# Reshaping a minibinder for GroES

The target is the co-chaperonin GroES, from Bacteria candidate phyla.

Target sequence: MSKKVQPLGDKLLVRPYSKEEKTESGIILPETSSKERPEEGEVLAMGNGARDDSGKLIPIEDVTVGDRVVFTKYGPQEIKVDGEELLIVSIKDILAKIEE

Starting binder sequence: SEYLERQRRIYEELIQGFSEEDREFLRGYWDEYERYVRENGLEDPAEMVPAMQRVMYPMYLDFLARHPDEELQELLRRMLRELNRRMLEVVHQ

A model of the two together, with the target as the first chain:
């Protein structure tokens, strides 16, 4: 990897899974609308977190590097890094993590 | 510092399930993390967790590239999850 992308704040860098990878997870979520299906991917990097009312840094706690996550399709921002399509995803858009 | 020493002991415990060669690889990245903490004078565990995660990102990718074996990749993921859990316990105490 020749370029490193560091998410800020409550953001995550996520590699979306291909259709084949998603099928292997075995998770089937009900459609919330006819056009909106959640996506799955892998957390690659994490922002530093957010500051509370006193200014204390609260790190992202619910996920870590390597976690497989399910997230909303329309919130994430797409970026390309060295020809690979990755996503910037707010922690609030993470619906679940897949534990194995 | 005392946090780094405690963190190192935890890390050494968590990597015991890996081969000697893989443990040496994992220690190299942990050494880089410790250097960063010392050079930047980080003393608050809440600042150390993100610094750790920044090193775990390239480590994770390099490990996956070295080990196409799904079982070893899952072992690493379990280790990283437990590492994160243990480090956050320190943040909250």

All structures and outcomes here are computed rather than measured, with each effect judged by comparing predicted interfaces.

## 1. Arg54Lys and Leu80Phe

On binder helix 3, Arg54 rests against target Gln6 and hydrogen-bonds to target Asn48, while Leu80 on helix 4 only grazes target Thr64 and Val65. Once Arg54Lys and Leu80Phe are introduced, the predicted interaction weakens sharply.

No reliable bound arrangement emerges. Lysine keeps the charge but lacks arginine's broad hydrogen-bonding head, and phenylalanine adds bulk, so either could be responsible. The starting design stays.

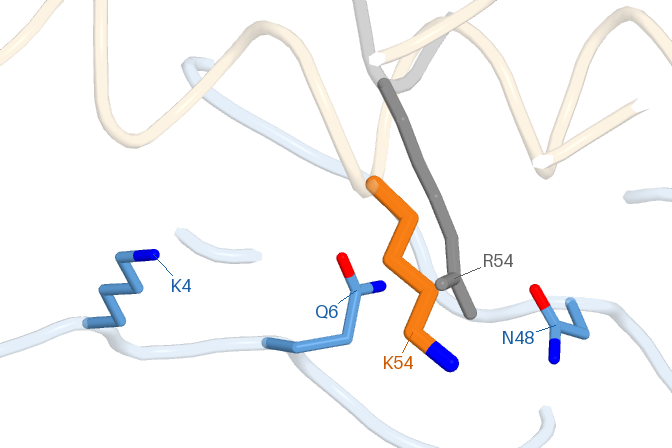
Arg54Lys near target Lys4, Gln6 and Asn48, with the old side chain gray, the new one orange and the target's residues blue. In every panel, a dashed line is a polar contact in that particular model; a bond that most other predictions lack is treated as absent in the text.

## 2. Arg54Thr and Tyr60Gln

This mutant pairs Arg54Thr, beside target Gln6 and Asn48, with Tyr60Gln. Binder Tyr60, also on helix 3, hydrogen-bonds to target Glu42 and lies against target Val65 and Gly66. After these replacements, the predicted affinity is much lower.

The binder's placement becomes uncertain, perhaps because the smaller side chains cannot reach the old partners. Neither is kept.

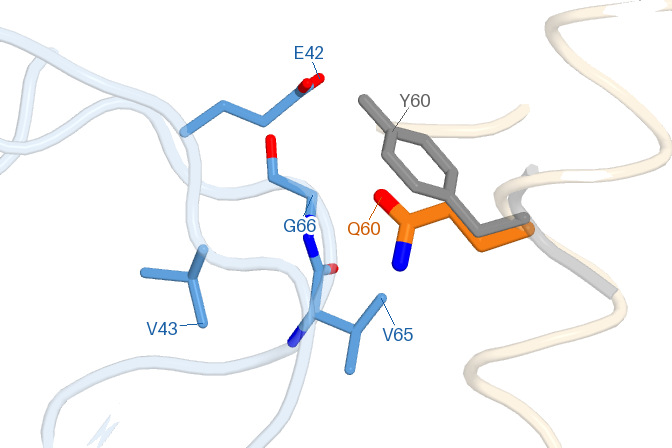
Tyr60Gln, laid onto the earlier design's pose, with target Glu42, Val43, Val65 and Gly66.

## 3. Tyr60Asp and Asn84Ser

Tyr60Asp removes the ring beside target Glu42, and Asn84Ser shortens a helix 4 residue that leans on target Thr64. Upon these replacements, the complex is expected to form far less readily.

There is no trustworthy structure to inspect, but aspartate would put a negative charge near the target's glutamate, a plausible source of repulsion. The pair is dropped.

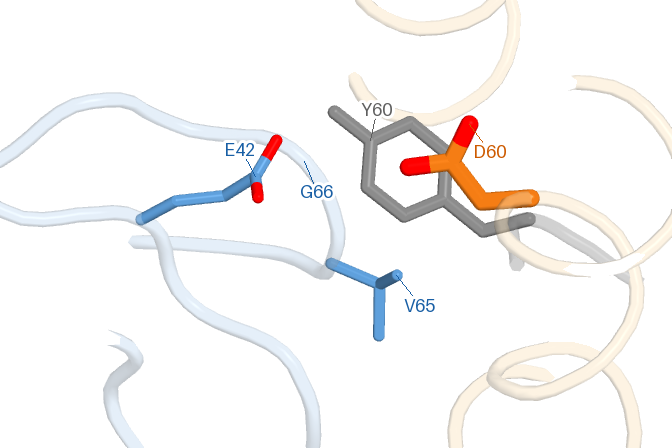
Tyr60Asp, superimposed on the earlier pose, with target Glu42, Val65 and Gly66.

## 4. Tyr60Phe and Arg77Asp

Target Glu42 takes a hydrogen bond from binder Tyr60 and forms a salt bridge with Arg77 on binder helix 4. Introducing Tyr60Phe and Arg77Asp is predicted to lower binding greatly.

The mutant finds no convincing position. Phenylalanine lacks the hydroxyl and aspartate reverses the charge, so the target's glutamate probably loses its partners. The starting sequence remains the best design so far.

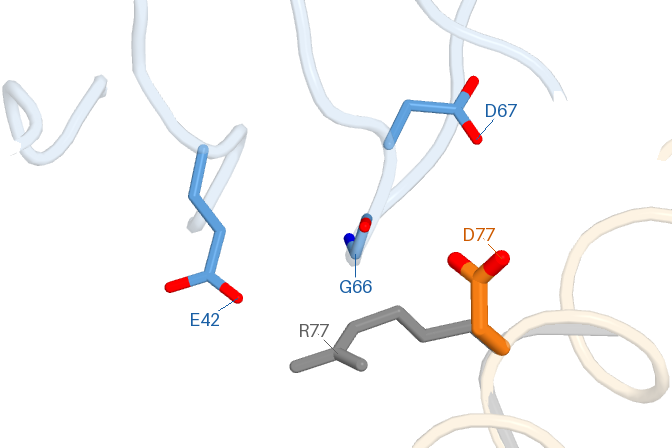
Arg77Asp, placed on the earlier pose, with target Glu42, Gly66 and Asp67.

## 5. Pro58Val and Leu61Thr

In binder helix 3, Pro58 has no lasting contact with the target, and Leu61 touches target Met1. Once Pro58Val and Leu61Thr are introduced, the modelled interaction strengthens.

Val58 makes no steady contact either, and Thr61 only brushes target Lys4. The gains appear elsewhere: binder Met56 settles against target Val65, and binder Asn84 hydrogen-bonds to target Thr64. Proline cannot donate a backbone hydrogen bond, so removing it may let the helix seat better, though the replacements are not tested separately. Both carry forward.

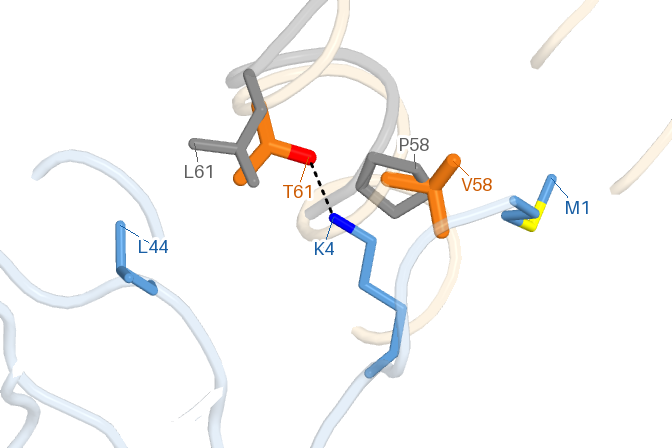
Leu61Thr and Pro58Val with target Met1, Lys4 and Leu44.

## 6. Arg77Glu and Asn84His

In the best design so far, Arg77 pairs with target Glu42 and lies against target Gly66, while Asn84 hydrogen-bonds to target Thr64. After Arg77Glu and Asn84His, the computed affinity is far lower.

The complex cannot be modelled with confidence. As in mutant 4, an acid at binder position 77 would face a target acid, although the bulkier histidine may also contribute. Both are discarded.

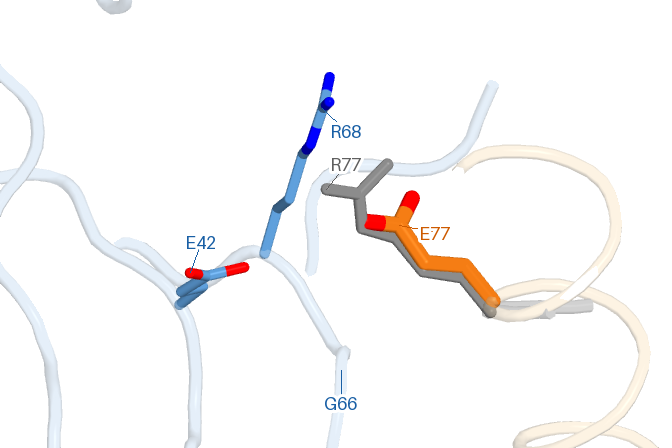
Arg77Glu, overlaid on the earlier pose, with target Glu42, Gly66 and Arg68.

## 7. Leu64Lys and Arg81Phe

Binder Leu64 hardly reaches target Glu42, whereas Arg81 on helix 4 forms a salt bridge with target Asp67. With Leu64Lys and Arg81Phe, the complex is predicted to form much less readily.

No dependable binding mode appears. Phenylalanine cannot pair with the target's aspartate, which may explain the loss, but the lysine's share is unknown. Neither is retained.

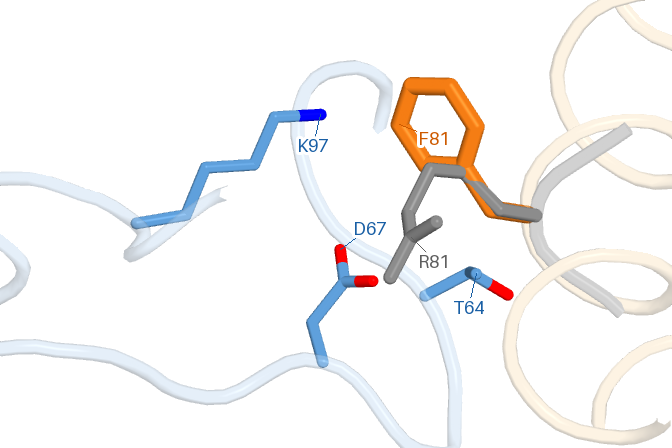
Arg81Phe with target Thr64, Asp67 and Lys97.

## 8. Tyr60Asn

Binder Tyr60 now covers target Leu44, Val65 and Gly66, and still hydrogen-bonds to target Glu42. Introducing Tyr60Asn alone is expected to lower binding substantially.

Asn60 merely skims target Glu42 and Val65, and farther along the helix, binder Pro50 loses its contact with target Pro59. This single replacement shows that the tyrosine matters in its own right, probably because it both fills a nonpolar patch and reaches the acid. That fits the glutamine, aspartate and phenylalanine mutants too, and Tyr60 stays.

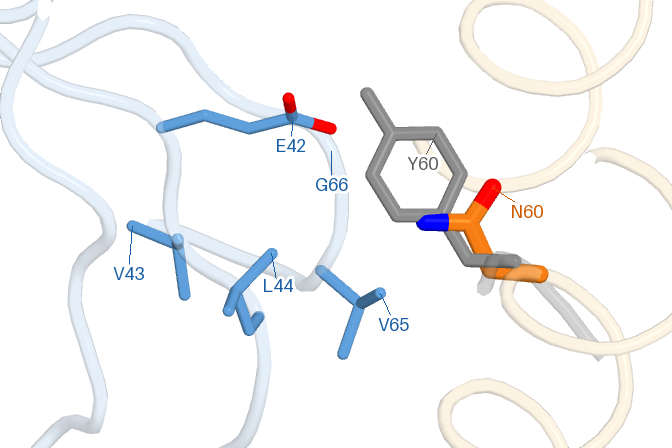
Tyr60Asn with target Glu42, Val43, Leu44, Val65 and Gly66.

## 9. Thr61Asp and Arg81His

Binder Thr61 lightly touches target Lys4, and binder Arg81 pairs with target Asp67. Once Thr61Asp and Arg81His are introduced, the predicted interaction weakens.

Asp61 gains a salt bridge to target Lys4, but His81 only grazes target Thr64, Asp67 and Lys97. Binder Tyr60 also leaves target Leu44, and binder Asn84 loses its hydrogen bond to target Thr64. The new charge pair apparently cannot offset these losses, so the mutant is set aside.

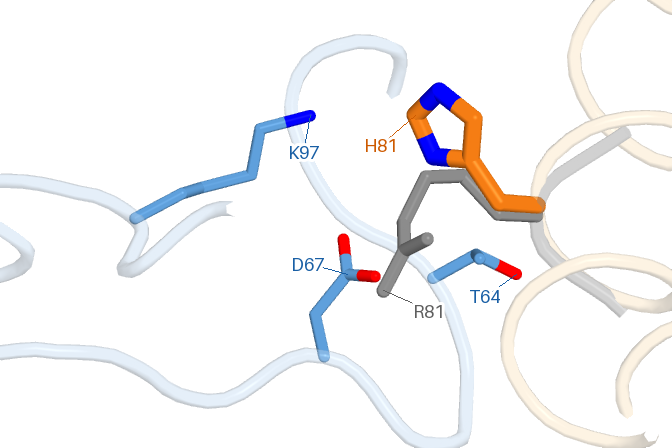
Arg81His with target Thr64, Asp67 and Lys97.

## 10. Glu74Arg and Arg81Lys

On binder helix 4, Glu74 sits near the likewise negative target Glu100, and Arg81 bridges to target Asp67. After Glu74Arg and Arg81Lys, the predicted affinity is higher.

Lys81 forms a salt bridge with target Glu99. Arg74 itself scarcely meets target Glu100, but binder Arg77 now pairs with that glutamate. A likely reading is that easing the repulsion, while keeping position 81 positive, lets the helix engage the target's acidic tail. Both replacements join the best design so far.

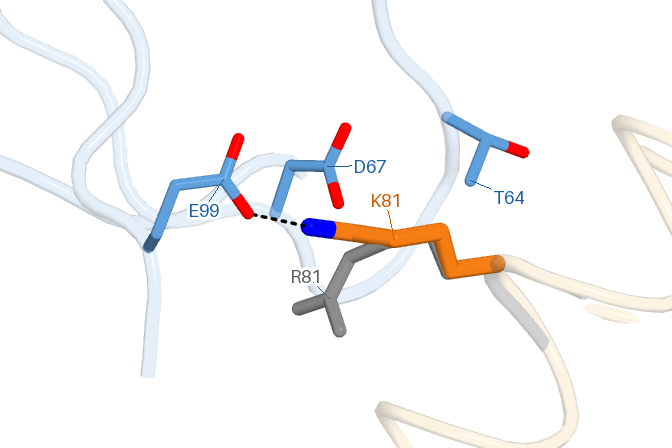
Arg81Lys with target Thr64, Asp67 and Glu99.

## 11. Asn84Gln

Binder Asn84 rests on target Thr64 and hydrogen-bonds to it, and Asn84Gln lengthens that side chain by one methylene. Upon this replacement, the complex is predicted to form more readily.

Gln84 keeps those contacts and adds a hydrogen bond to the backbone of target Val63. Binder Gln53 gains another to the backbone of target Ile60, although binder Ala46 parts from target Pro59. The extra length seems to bring the same amide group within reach of the target's main chain. Gln84 carries forward.

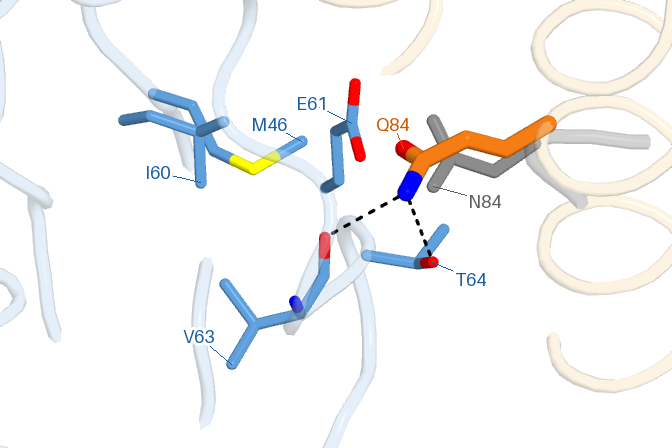
Asn84Gln with target Met46, Ile60, Glu61, Val63 and Thr64.

## 12. Val49Ala and Lys81Ser

Val49 on binder helix 3 sits against target Pro59, and binder Lys81 now bridges target Asp67 and Glu99. Introducing Val49Ala and Lys81Ser lowers the modelled binding steeply.

Ala49 is left in faint contact with the proline, Ser81 makes no salt bridge, and binder Gln53 loses its backbone hydrogen bond. Lost packing and lost charge may both matter. Like phenylalanine and the mostly neutral histidine, serine fails to supply a positive charge at position 81. Neither replacement is kept.

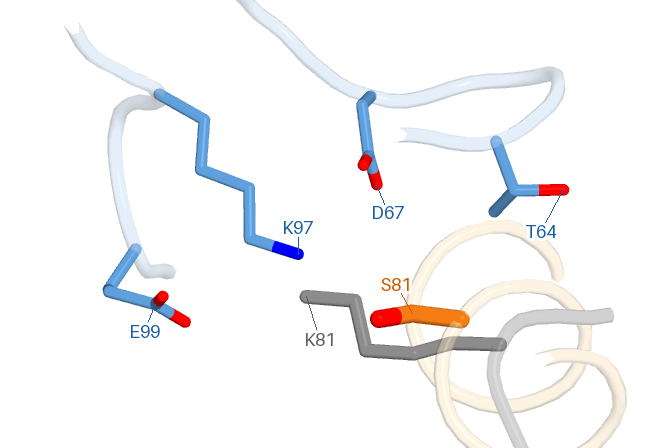
Lys81Ser with target Thr64, Asp67, Lys97 and Glu99.

## 13. Gln53Trp and Tyr57Ile

On binder helix 3, Gln53 lies against target Met46 and bonds to the backbone of target Ile60. Binder Tyr57 nestles among target Lys4, Leu13, Leu44 and Ala45 and hydrogen-bonds to the backbone of target Val5. Once Gln53Trp and Tyr57Ile are introduced, the computed interaction weakens drastically.

The prediction settles on no clear complex. Tryptophan may be too large, while isoleucine offers neither the tyrosine's ring nor its hydroxyl. Both are dropped.

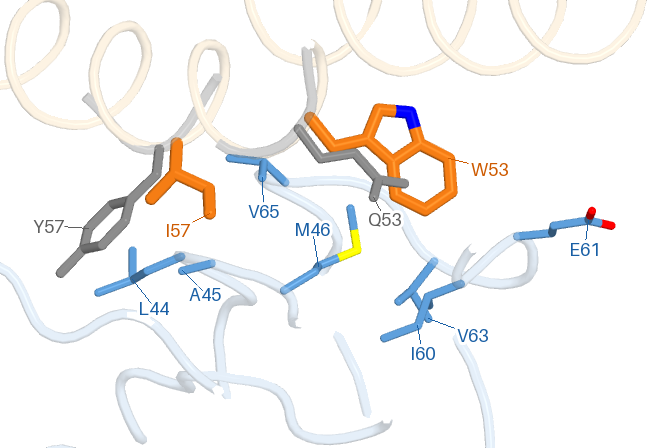
Tyr57Ile and Gln53Trp, laid onto the earlier pose, with target Leu44, Ala45, Met46, Ile60, Glu61, Val63 and Val65.

## 14. Tyr57Asp and Leu88Lys

Tyr57Asp replaces the ring beside target Leu13 and Leu44, and Leu88Lys changes a helix 4 residue that rests on target Glu61. After these replacements, the expected affinity is much lower.

Again the binder cannot be placed reliably. Burying aspartate among leucines would be costly, and probably outweighs any attraction between the new lysine and the target's glutamate. The best design so far is unchanged.

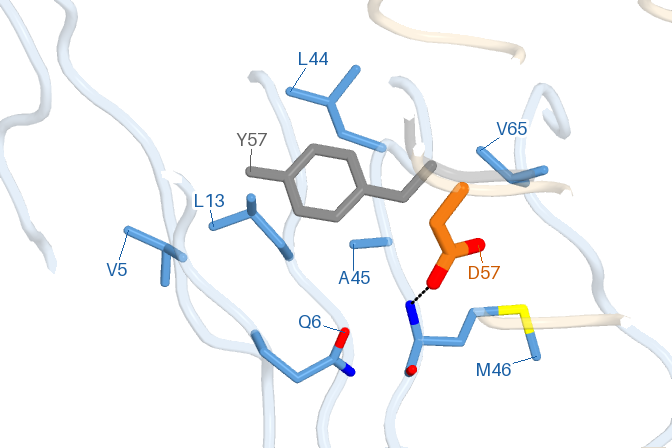
Tyr57Asp with target Val5, Gln6, Leu13, Leu44, Ala45, Met46 and Val65.

## 15. Pro50Gln and Arg77Gln

Binder Pro50 fits against target Asn48 and Pro59, while binder Arg77 touches target Gly66 and pairs with target Glu100. With Pro50Gln and Arg77Gln, the complex is predicted to form far less readily.

Gln50 keeps the proline's contacts, reaches target Leu57 and hydrogen-bonds to the backbone of target Asn48. Gln77 still touches the glycine but loses the salt bridge. The missing charge is the more visible suspect, though a cost at position 50 cannot be excluded. Neither is adopted.

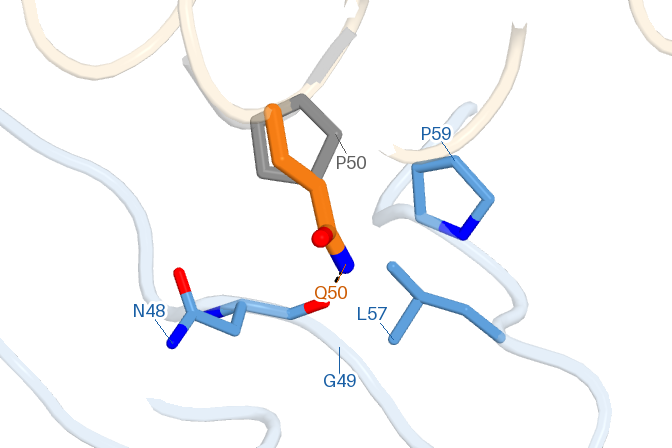
Pro50Gln with target Asn48, Gly49, Leu57 and Pro59.

## 16. Gln53Glu and Arg74Val

Binder Gln53 contacts target Met46 and the backbone of target Ile60, and binder Arg74 by now forms a salt bridge with target Glu100. Introducing Gln53Glu and Arg74Val is predicted to lower binding greatly.

Glu53 stays on the methionine but loses the backbone hydrogen bond, probably because a carboxylate cannot donate one, and Val74 hardly reaches target Glu100. Binder Gln84 shifts its hydrogen bond from target Thr64 to the backbone of target Ile60. Binder Ala46 regains target Pro59, but binder His92 no longer rests on target Glu61. Both replacements make the binder more negative, which likely suits this acidic surface poorly, and neither is kept.

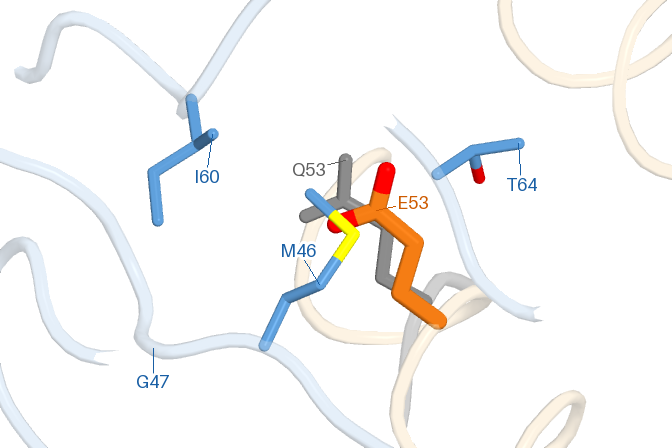
Gln53Glu with target Met46, Gly47, Ile60 and Thr64.

## What GroES wants from a binder

The best design overall is mutant 11, which carries Pro58Val, Leu61Thr, Glu74Arg, Arg81Lys and Asn84Gln. Its interface is confidently modelled, and its predicted binding is far better than that of the starting design.

Final binder sequence: SEYLERQRRIYEELIQGFSEEDREFLRGYWDEYERYVRENGLEDPAEMVPAMQRVMYVMYTDFLARHPDEELQRLLRRMLKELQRRMLEVVHQ

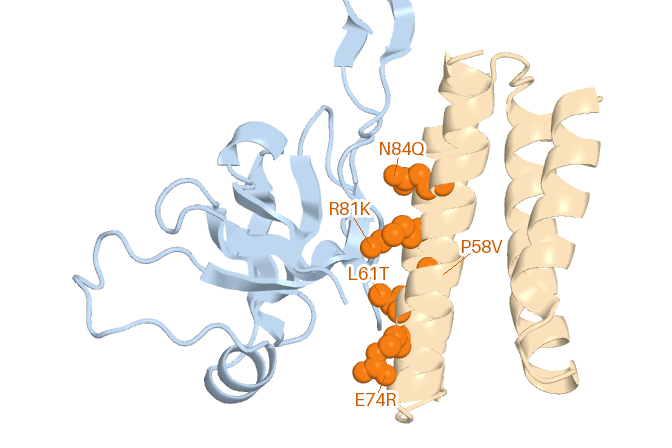
The final complex, with the target pale blue, the binder pale orange and the side chains that differ from the start as orange spheres.

On binder helix 3, the predictions favor tyrosines at positions 57 and 60. Their rings cover the nonpolar patch around target Leu13, Leu44 and Val65, and they hydrogen-bond to the target's Val5 backbone and Glu42, respectively. Around them, binder Val49, Pro50 and Met56 supply packing, while Gln53 and Arg54 add hydrogen bonds. Valine at 58 and threonine at 61 are favored as a pair.

On binder helix 4, the predictions favor positive side chains at 74, 77 and 81, facing target Asp67, Glu99 and Glu100. They also favor glutamine at 84, long enough to reach the target's backbone. Binder Leu88 and His92 complete the interface at target Glu61.

The changes to avoid are shrinking the tyrosines, placing acids at binder positions 53, 57, 60 or 77, and stripping positive charge from helix 4. The evidence is most direct for Tyr60 and Gln84, where single replacements isolate the effect, while the other preferences are inferred from paired replacements and modelled contacts.